# Designing a minibinder against ComK

The target is competence protein ComK from Savagea, or possibly one domain of it.

Target sequence: MKVERILAIAPHFIGKTKSIVYTLDGTVERHETPKQLIEQFCLSSFSTKEGRKEAVKQLLGYEKKTPILIKPCEIGAFPTASSKDPNCCYIFQHPFHMKQKEQGWLTIRLLNGEEFDIKASRYSLRQQSYRLQHTLMTCRYLMREDLGSLTYSLKCDKTLSEWVK

Starting binder: MLKEKSKEYLNNGLPKEEQKILFLALLKAMLEIVLEGDDEMADLYFKFMSAMDKNEVTKENFKENFEAVEEYEERKKQ

The predicted pose of the binder on its target:
Amino acid sequence: MKVERILAIAPHFIGKTKSIVYTLDGTVERHETPKQLIEQFCLSSFSTKEGRKEAVKQLLGYEKKTPILIKPCEIGAFPTASSKDPNCCYIFQHPFHMKQKEQGWLTIRLLNGEEFDIKASRYSLRQQSYRLQHTLMTCRYLMREDLGSLTYSLKCDKTLSEWVK
Amino acid sequence: MLKEKSKEYLNNGLPKEEQKILFLALLKAMLEIVLEGDDEMADLYFKFMSAMDKNEVTKENFKENFEAVEEYEERKKQ
């Protein structure tokens, strides 16, 4: 399963299954929770979920439902609820559609045509989607080839924070 | 800092390193307005982001977006 092809990860507690992973290549049931899968993907890129979240908080000032950069500049996801919420899903950087299902519930339609429901407002998901895209853009722009060095990226991160405060 | 650096950029220019930081700071300020629900700013935001991605930011398009942010912030104070 290639992480760049993941569209969303939703909780699915049936039998030994704890999550469903929606991908461009099909749907996969996993024994890990959505949170555990995100943690594993961050580790495979030599970071932690909390380290990824803390960087975004310090650079961009997001405090709740912080976007998570899984593979910097390329792959990220946002949570649909608090990480303590057993219904928390993770929606990745790919386009998706949402439709009001009933009060407090949305139907998410992914690029592969699959649908699932979440308890969230349209407003909250719009905000989270914008925040994820902005976070990825910020990463790409800071890491452009004409910079070349990790030292410059660290210096720019500090200066950016100072300029937007 | 955004206001001061924006004026310096428009009047005198800035080194490339500082331009990158300035453009990101303006984009972030625009995002905060978008998240408050301003649809006109959302259109400007995505156009400016596209210009940044394509390396097509000019003093003219920067000035337009900077002034839009300043005008919004002035109205919010009233």

All structures here are computed, and every verdict on binding comes from prediction rather than measurement.

## L22F, Y45H and D53R

Problem: In the starting binder, the current lead, L22 grazes the target's W163 and Y45 hydrogen-bonds to its H134. Binder D53 contacts ComK's M137, forms a salt bridge with R140 and bonds through its backbone to R144. What happens when all three are replaced?

Solution: The mutant scores far below the lead, and no reliable pose emerges. Arginine at 53 may be repelled by the target's arginines, but the other replacements could matter as much.

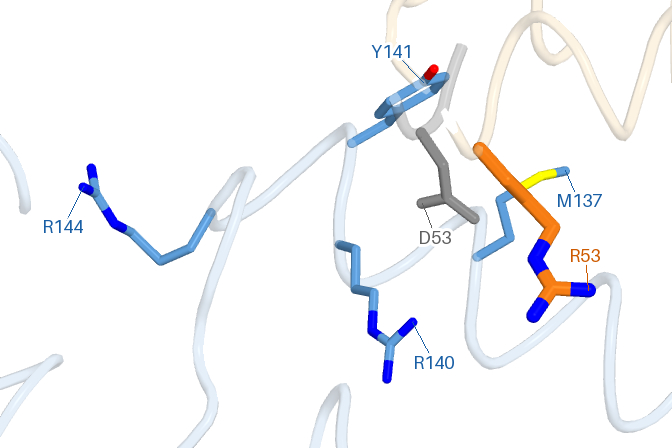
D53R near target M137, R140, Y141 and R144, with the old side chain gray, the new one orange and target residues blue. In every panel, a dashed line is a polar contact in that particular model; the text goes by what most predictions agree on, which may be fewer bonds.

## E18K, A25M and L35F

Problem: On the binder's second helix, E18 brushes target W163 and A25 rests against it. Binder L35 lies against ComK's Q127, Y130 and R131, its backbone hydrogen-bonded to Y123 and Q127. How do these replacements fare?

Solution: They score far below the current lead. K18 reaches the target's W163, but binder M1, K5 and the new M25 lose hold of it. F35 keeps most of leucine's contacts. Methionine may crowd a spot that suits alanine, though it is not tested alone.

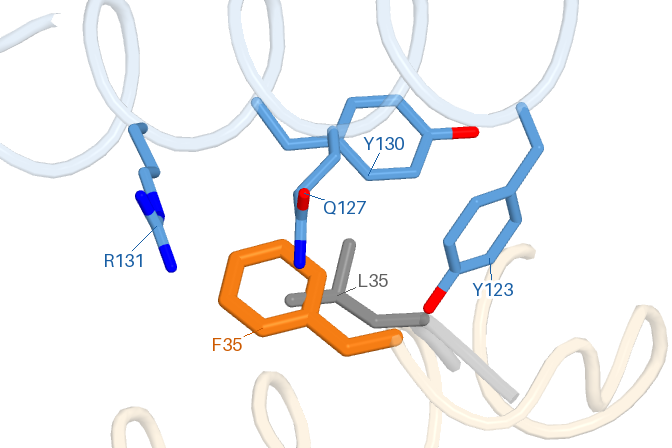
L35F beside target Y123, Q127, Y130 and R131.

## L35I

Problem: Binder L35 meets the target helix bearing Q127, Y130 and R131. What does its isomer do there?

Solution: Isoleucine scores below the current lead. It keeps target Q127 and the backbone bond to Y123, but loses the bond to Q127 and the packing against Y130 and R131. Binder L31 picks up Y130. Branching nearer the backbone probably fits this surface less well.

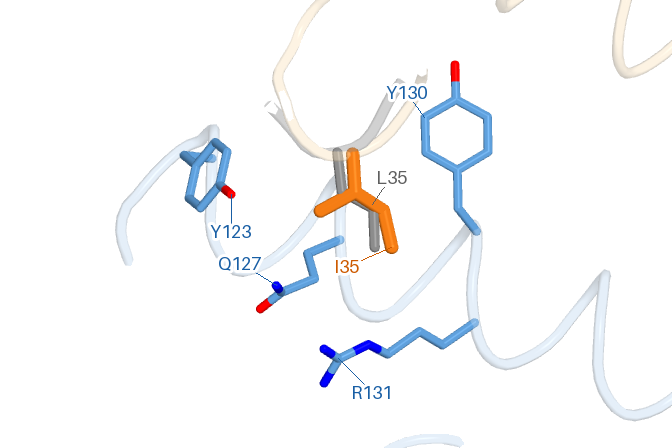
L35I with target Y123, Q127, Y130 and R131.

## E17D, L35K and D53F

Problem: Binder E17 touches target Y152, L35 lies beside target R131, and D53 pairs with target R140. What follows from a shorter acid, a lysine and an aromatic ring?

Solution: This mutant scores far below the current lead and cannot be placed with confidence. Adding positive charge near one arginine while removing another's acidic partner is a plausible cause.

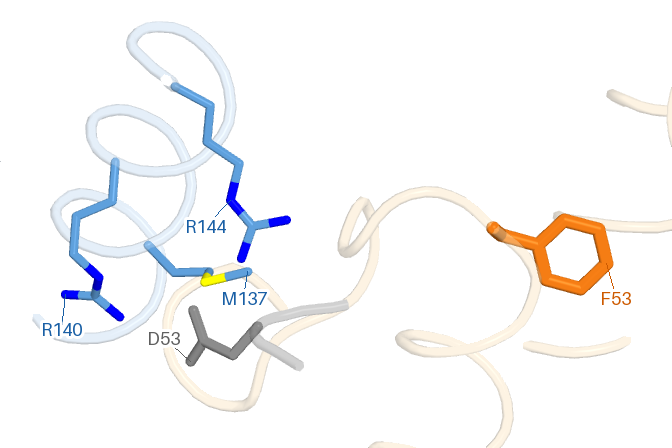
D53F laid onto the earlier design's pose, near target M137, R140 and R144.

## I21L, L35N and M49W

Problem: Binder I21 sits against target C156 and W163, L35 against target Q127, Y130 and R131, and M49 against target M137. Where does this combination land?

Solution: It scores below the current lead. The pose shifts, L21 loses target C156, and N35 only skims Q127 and R131. W49 keeps target M137, but binder M52 loses it. Thinner packing at several places may explain the drop.

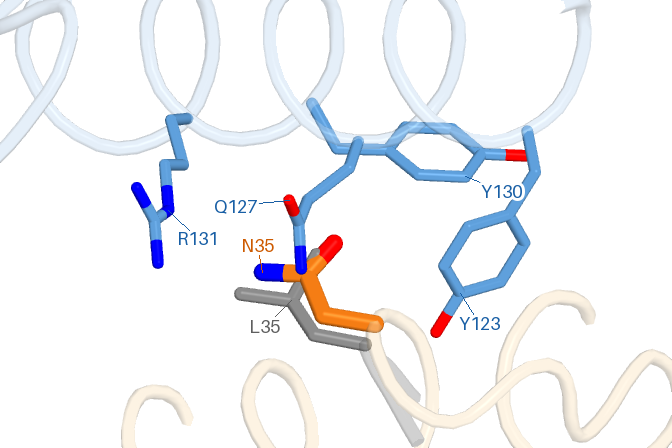
L35N near target Y123, Q127, Y130 and R131.

## L22W, L35R and K54A

Problem: Binder L22 and K54 only brush target W163 and R144, respectively, while L35 lies against target Q127, Y130 and R131. What do these replacements bring?

Solution: The result scores far below the current lead, without a dependable pose. Arginine at 35 could repel ComK's R131, and tryptophan at 22 could be too bulky, but their effects cannot be separated.

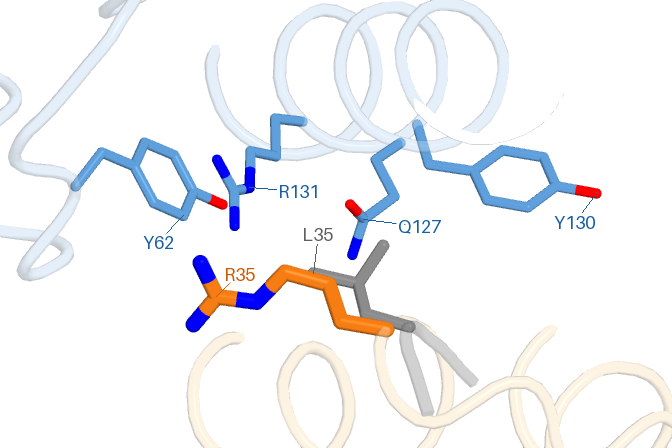
L35R laid onto the earlier design's pose, with target Y62, Q127, Y130 and R131.

## E17N, K20E and L35I

Problem: Binder E17 touches target Y152, and L35 meets target Q127, Y130 and R131. Binder K20 lies against ComK's Y141 and L147, bonds to the Y141 backbone and pairs with D146. How does this mutant compare?

Solution: It scores below the current lead. N17 makes no lasting contact, and I35 loses target Y130 and R131. E20 gives up the hydrogen bond and salt bridge and sits near the target's like-charged E145. That looks unfavorable, although L35I already lowers the score by itself.

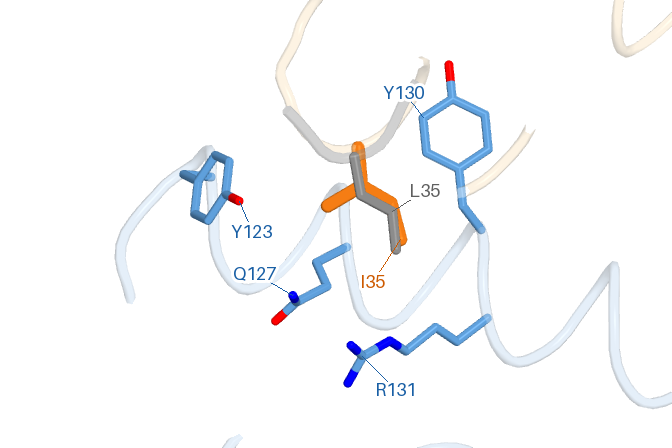
L35I among target Y123, Q127, Y130 and R131.

## L22E

Problem: Binder L22 makes only glancing contact with target W163. What does an acid do in its place?

Solution: This single replacement scores far below the current lead. E22 has no stable target contact, binder M1 and K5 leave W163, and binder L35 loses its backbone bond to target Y123. Leucine may help organize the binder around W163, so a light contact need not mean a dispensable residue.

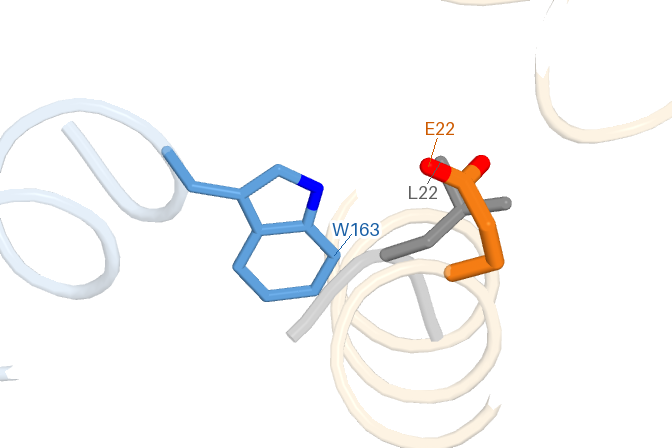
L22E next to target W163.

## I21T, L24F and Y45H

Problem: Binder I21 contacts target C156 and W163, L24 nestles among target T138, Y141, L142 and L160, and Y45 bonds to target H134. How does this trio perform?

Solution: It scores far below the current lead, and the model finds no convincing pose. Threonine offers less hydrophobic surface and phenylalanine may overfill its site, but neither explanation is isolated.

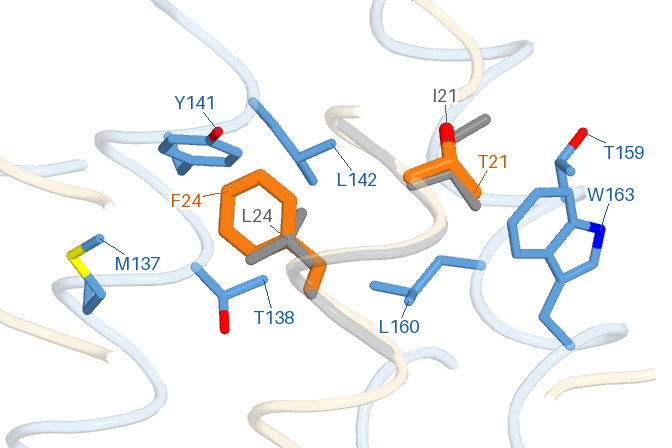
L24F and I21T laid onto the earlier design's pose, with target M137, T138, Y141, L142, L160 and W163.

## S50D, N55D and N61T

Problem: Binder S50 and N61 have no regular target partners, and loop residue N55 grazes target R144. What do these replacements do?

Solution: The mutant scores about level with the current lead, which stays. Contacts are essentially unchanged, suggesting that these peripheral positions tolerate the new side chains.

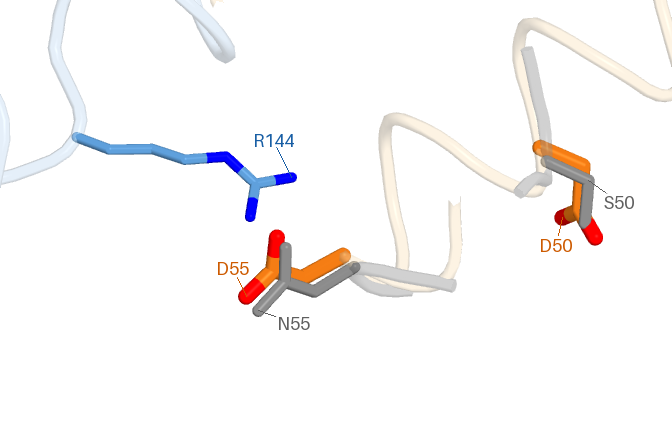
N55D and S50D, shown with target R144.

## K28H

Problem: Binder K28 hydrogen-bonds to the backbone of target L60 and lies against L60, H134 and V164. How does histidine compare?

Solution: It scores about the same as the current lead and is not kept. H28 retains target V164 and bonds to H134 instead of L60. One polar contact apparently substitutes for another.

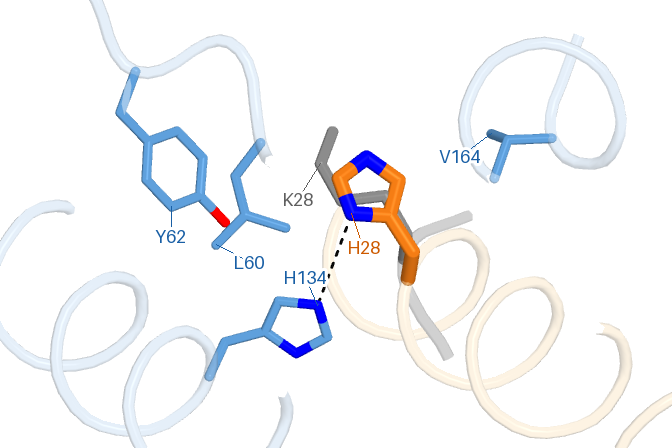
K28H among target L60, Y62, H134 and V164.

## A42E

Problem: A42, on the binder's third helix, has no consistent contact with ComK. What happens with a longer, acidic side chain?

Solution: The mutant scores above the current lead and takes its place. E42 forms a salt bridge with target R126, and both hydrogen-bonds to and rests against Y130. Glutamate's reach and charge apparently outweigh the loss of binder D39's bridge to R126 and L35's backbone bond to target Q127.

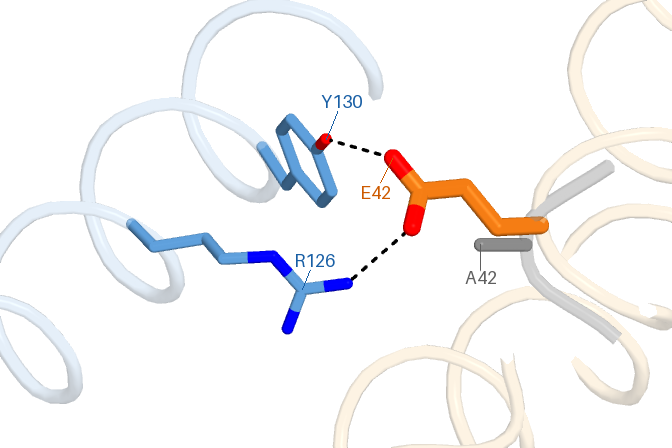
A42E with target R126 and Y130.

## L24A, N55D and Y72F

Problem: Binder L24 contacts target T138, Y141, L142 and L160. Binder N55 brushes target R144, and Y72 has no steady partner on ComK. What comes of replacing them?

Solution: Together they score above the current lead, and all are carried forward. Yet A24 touches only target L160, D55 sits near the like-charged target D146, and F72 still makes no lasting contact. Binder Y45 also loses its bond to target H134. These contacts do not explain the gain.

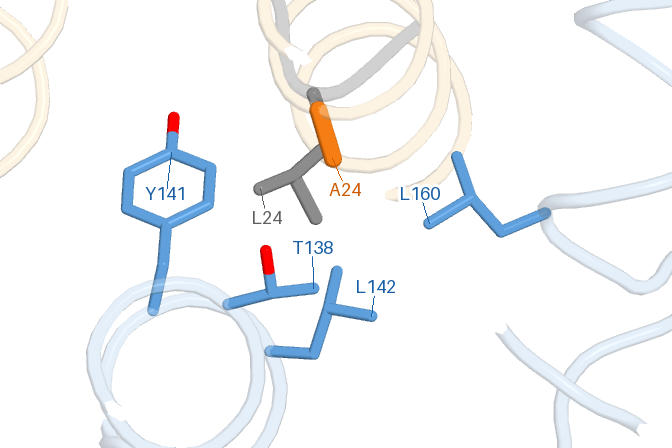
L24A among target T138, Y141, L142 and L160.

## F23I, L35E and D53E

Problem: In the current lead, F23 rests on target Y141, L35 touches target Q127 and Y130, and D53 bonds through its backbone to target R144. What do an isoleucine and two glutamates change?

Solution: This mutant scores above the lead and succeeds it. I23 keeps target Y141. E35 forms a salt bridge with target R131, touches Q127 and bonds through its backbone to Y123. E53 contacts target M137 and pairs with R140. Matching acids to arginines probably helps, though no replacement earns the credit alone.

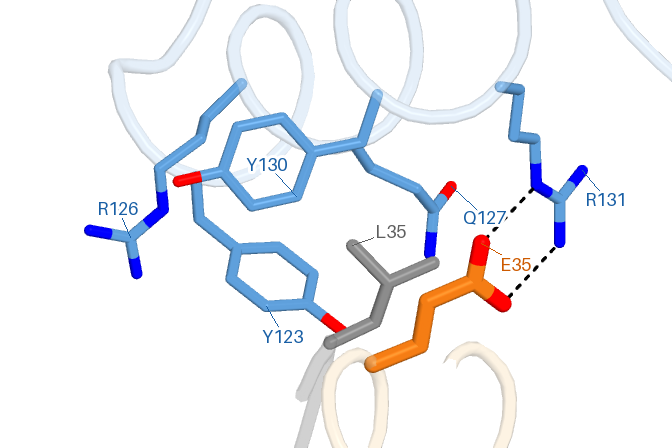
L35E with target Y123, R126, Q127, Y130 and R131.

## I21V, E35W and Y45T

Problem: Binder I21 lies against target W163, E35 pairs with target R131, and Y45 skims target Y130 and H134. How does this set fare?

Solution: It scores far below the current lead, with no trustworthy pose. Tryptophan cannot form the salt bridge, and the smaller residues at 21 and 45 may weaken packing.

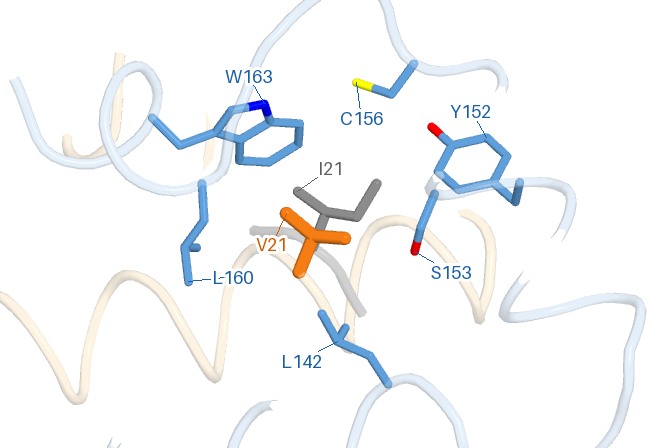
I21V near target L142, Y152, S153, C156, L160 and W163.

## The final design

The best design carries F23I, L24A, L35E, A42E, D53E, N55D and Y72F. It scores far above the start, and its interface is predicted with confidence.

Final binder: MLKEKSKEYLNNGLPKEEQKILIAALLKAMLEIVEEGDDEMEDLYFKFMSAMEKDEVTKENFKENFEAVEEFEERKKQ

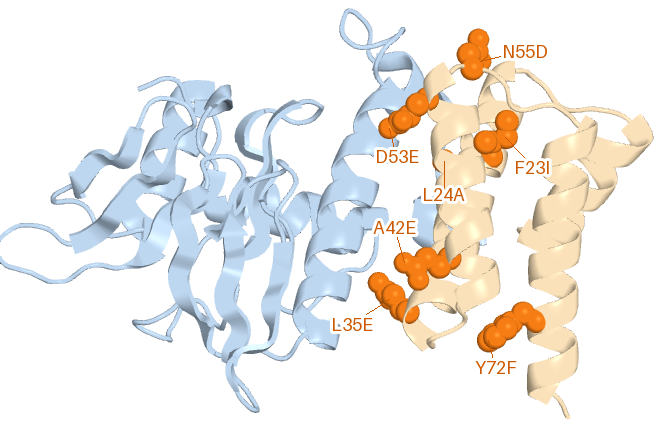
The final complex, with ComK pale blue, the binder pale orange and side chains that differ from the start as orange spheres.

## What ComK wants from a binder

The predictions favor hydrophobic cover for target W163, supplied by binder I21, L22 and A25 with help from the N-terminus. Alanine suffices at binder 24, against target L142 and L160. Binder L27, L31, V34, F46, M49 and M52 cover the target helix bearing Y130, H134, M137 and Y141.

Around this core, the predictions favor glutamates at binder 35 and 53, facing target R131 and R140, and at 42, bonding to Y130. E42 has the clearest individual support, although its bridge to R126 is absent from the final model. Binder K20 bonds to the target backbone at Y141, and position 28 accepts lysine or histidine.

The clearest things to avoid are glutamate at binder 22 and isoleucine at 35. Positive charge at 35 or 53, an acid at 20 and extra bulk at 24 or 25 also look unfavorable, but are tested only alongside other replacements.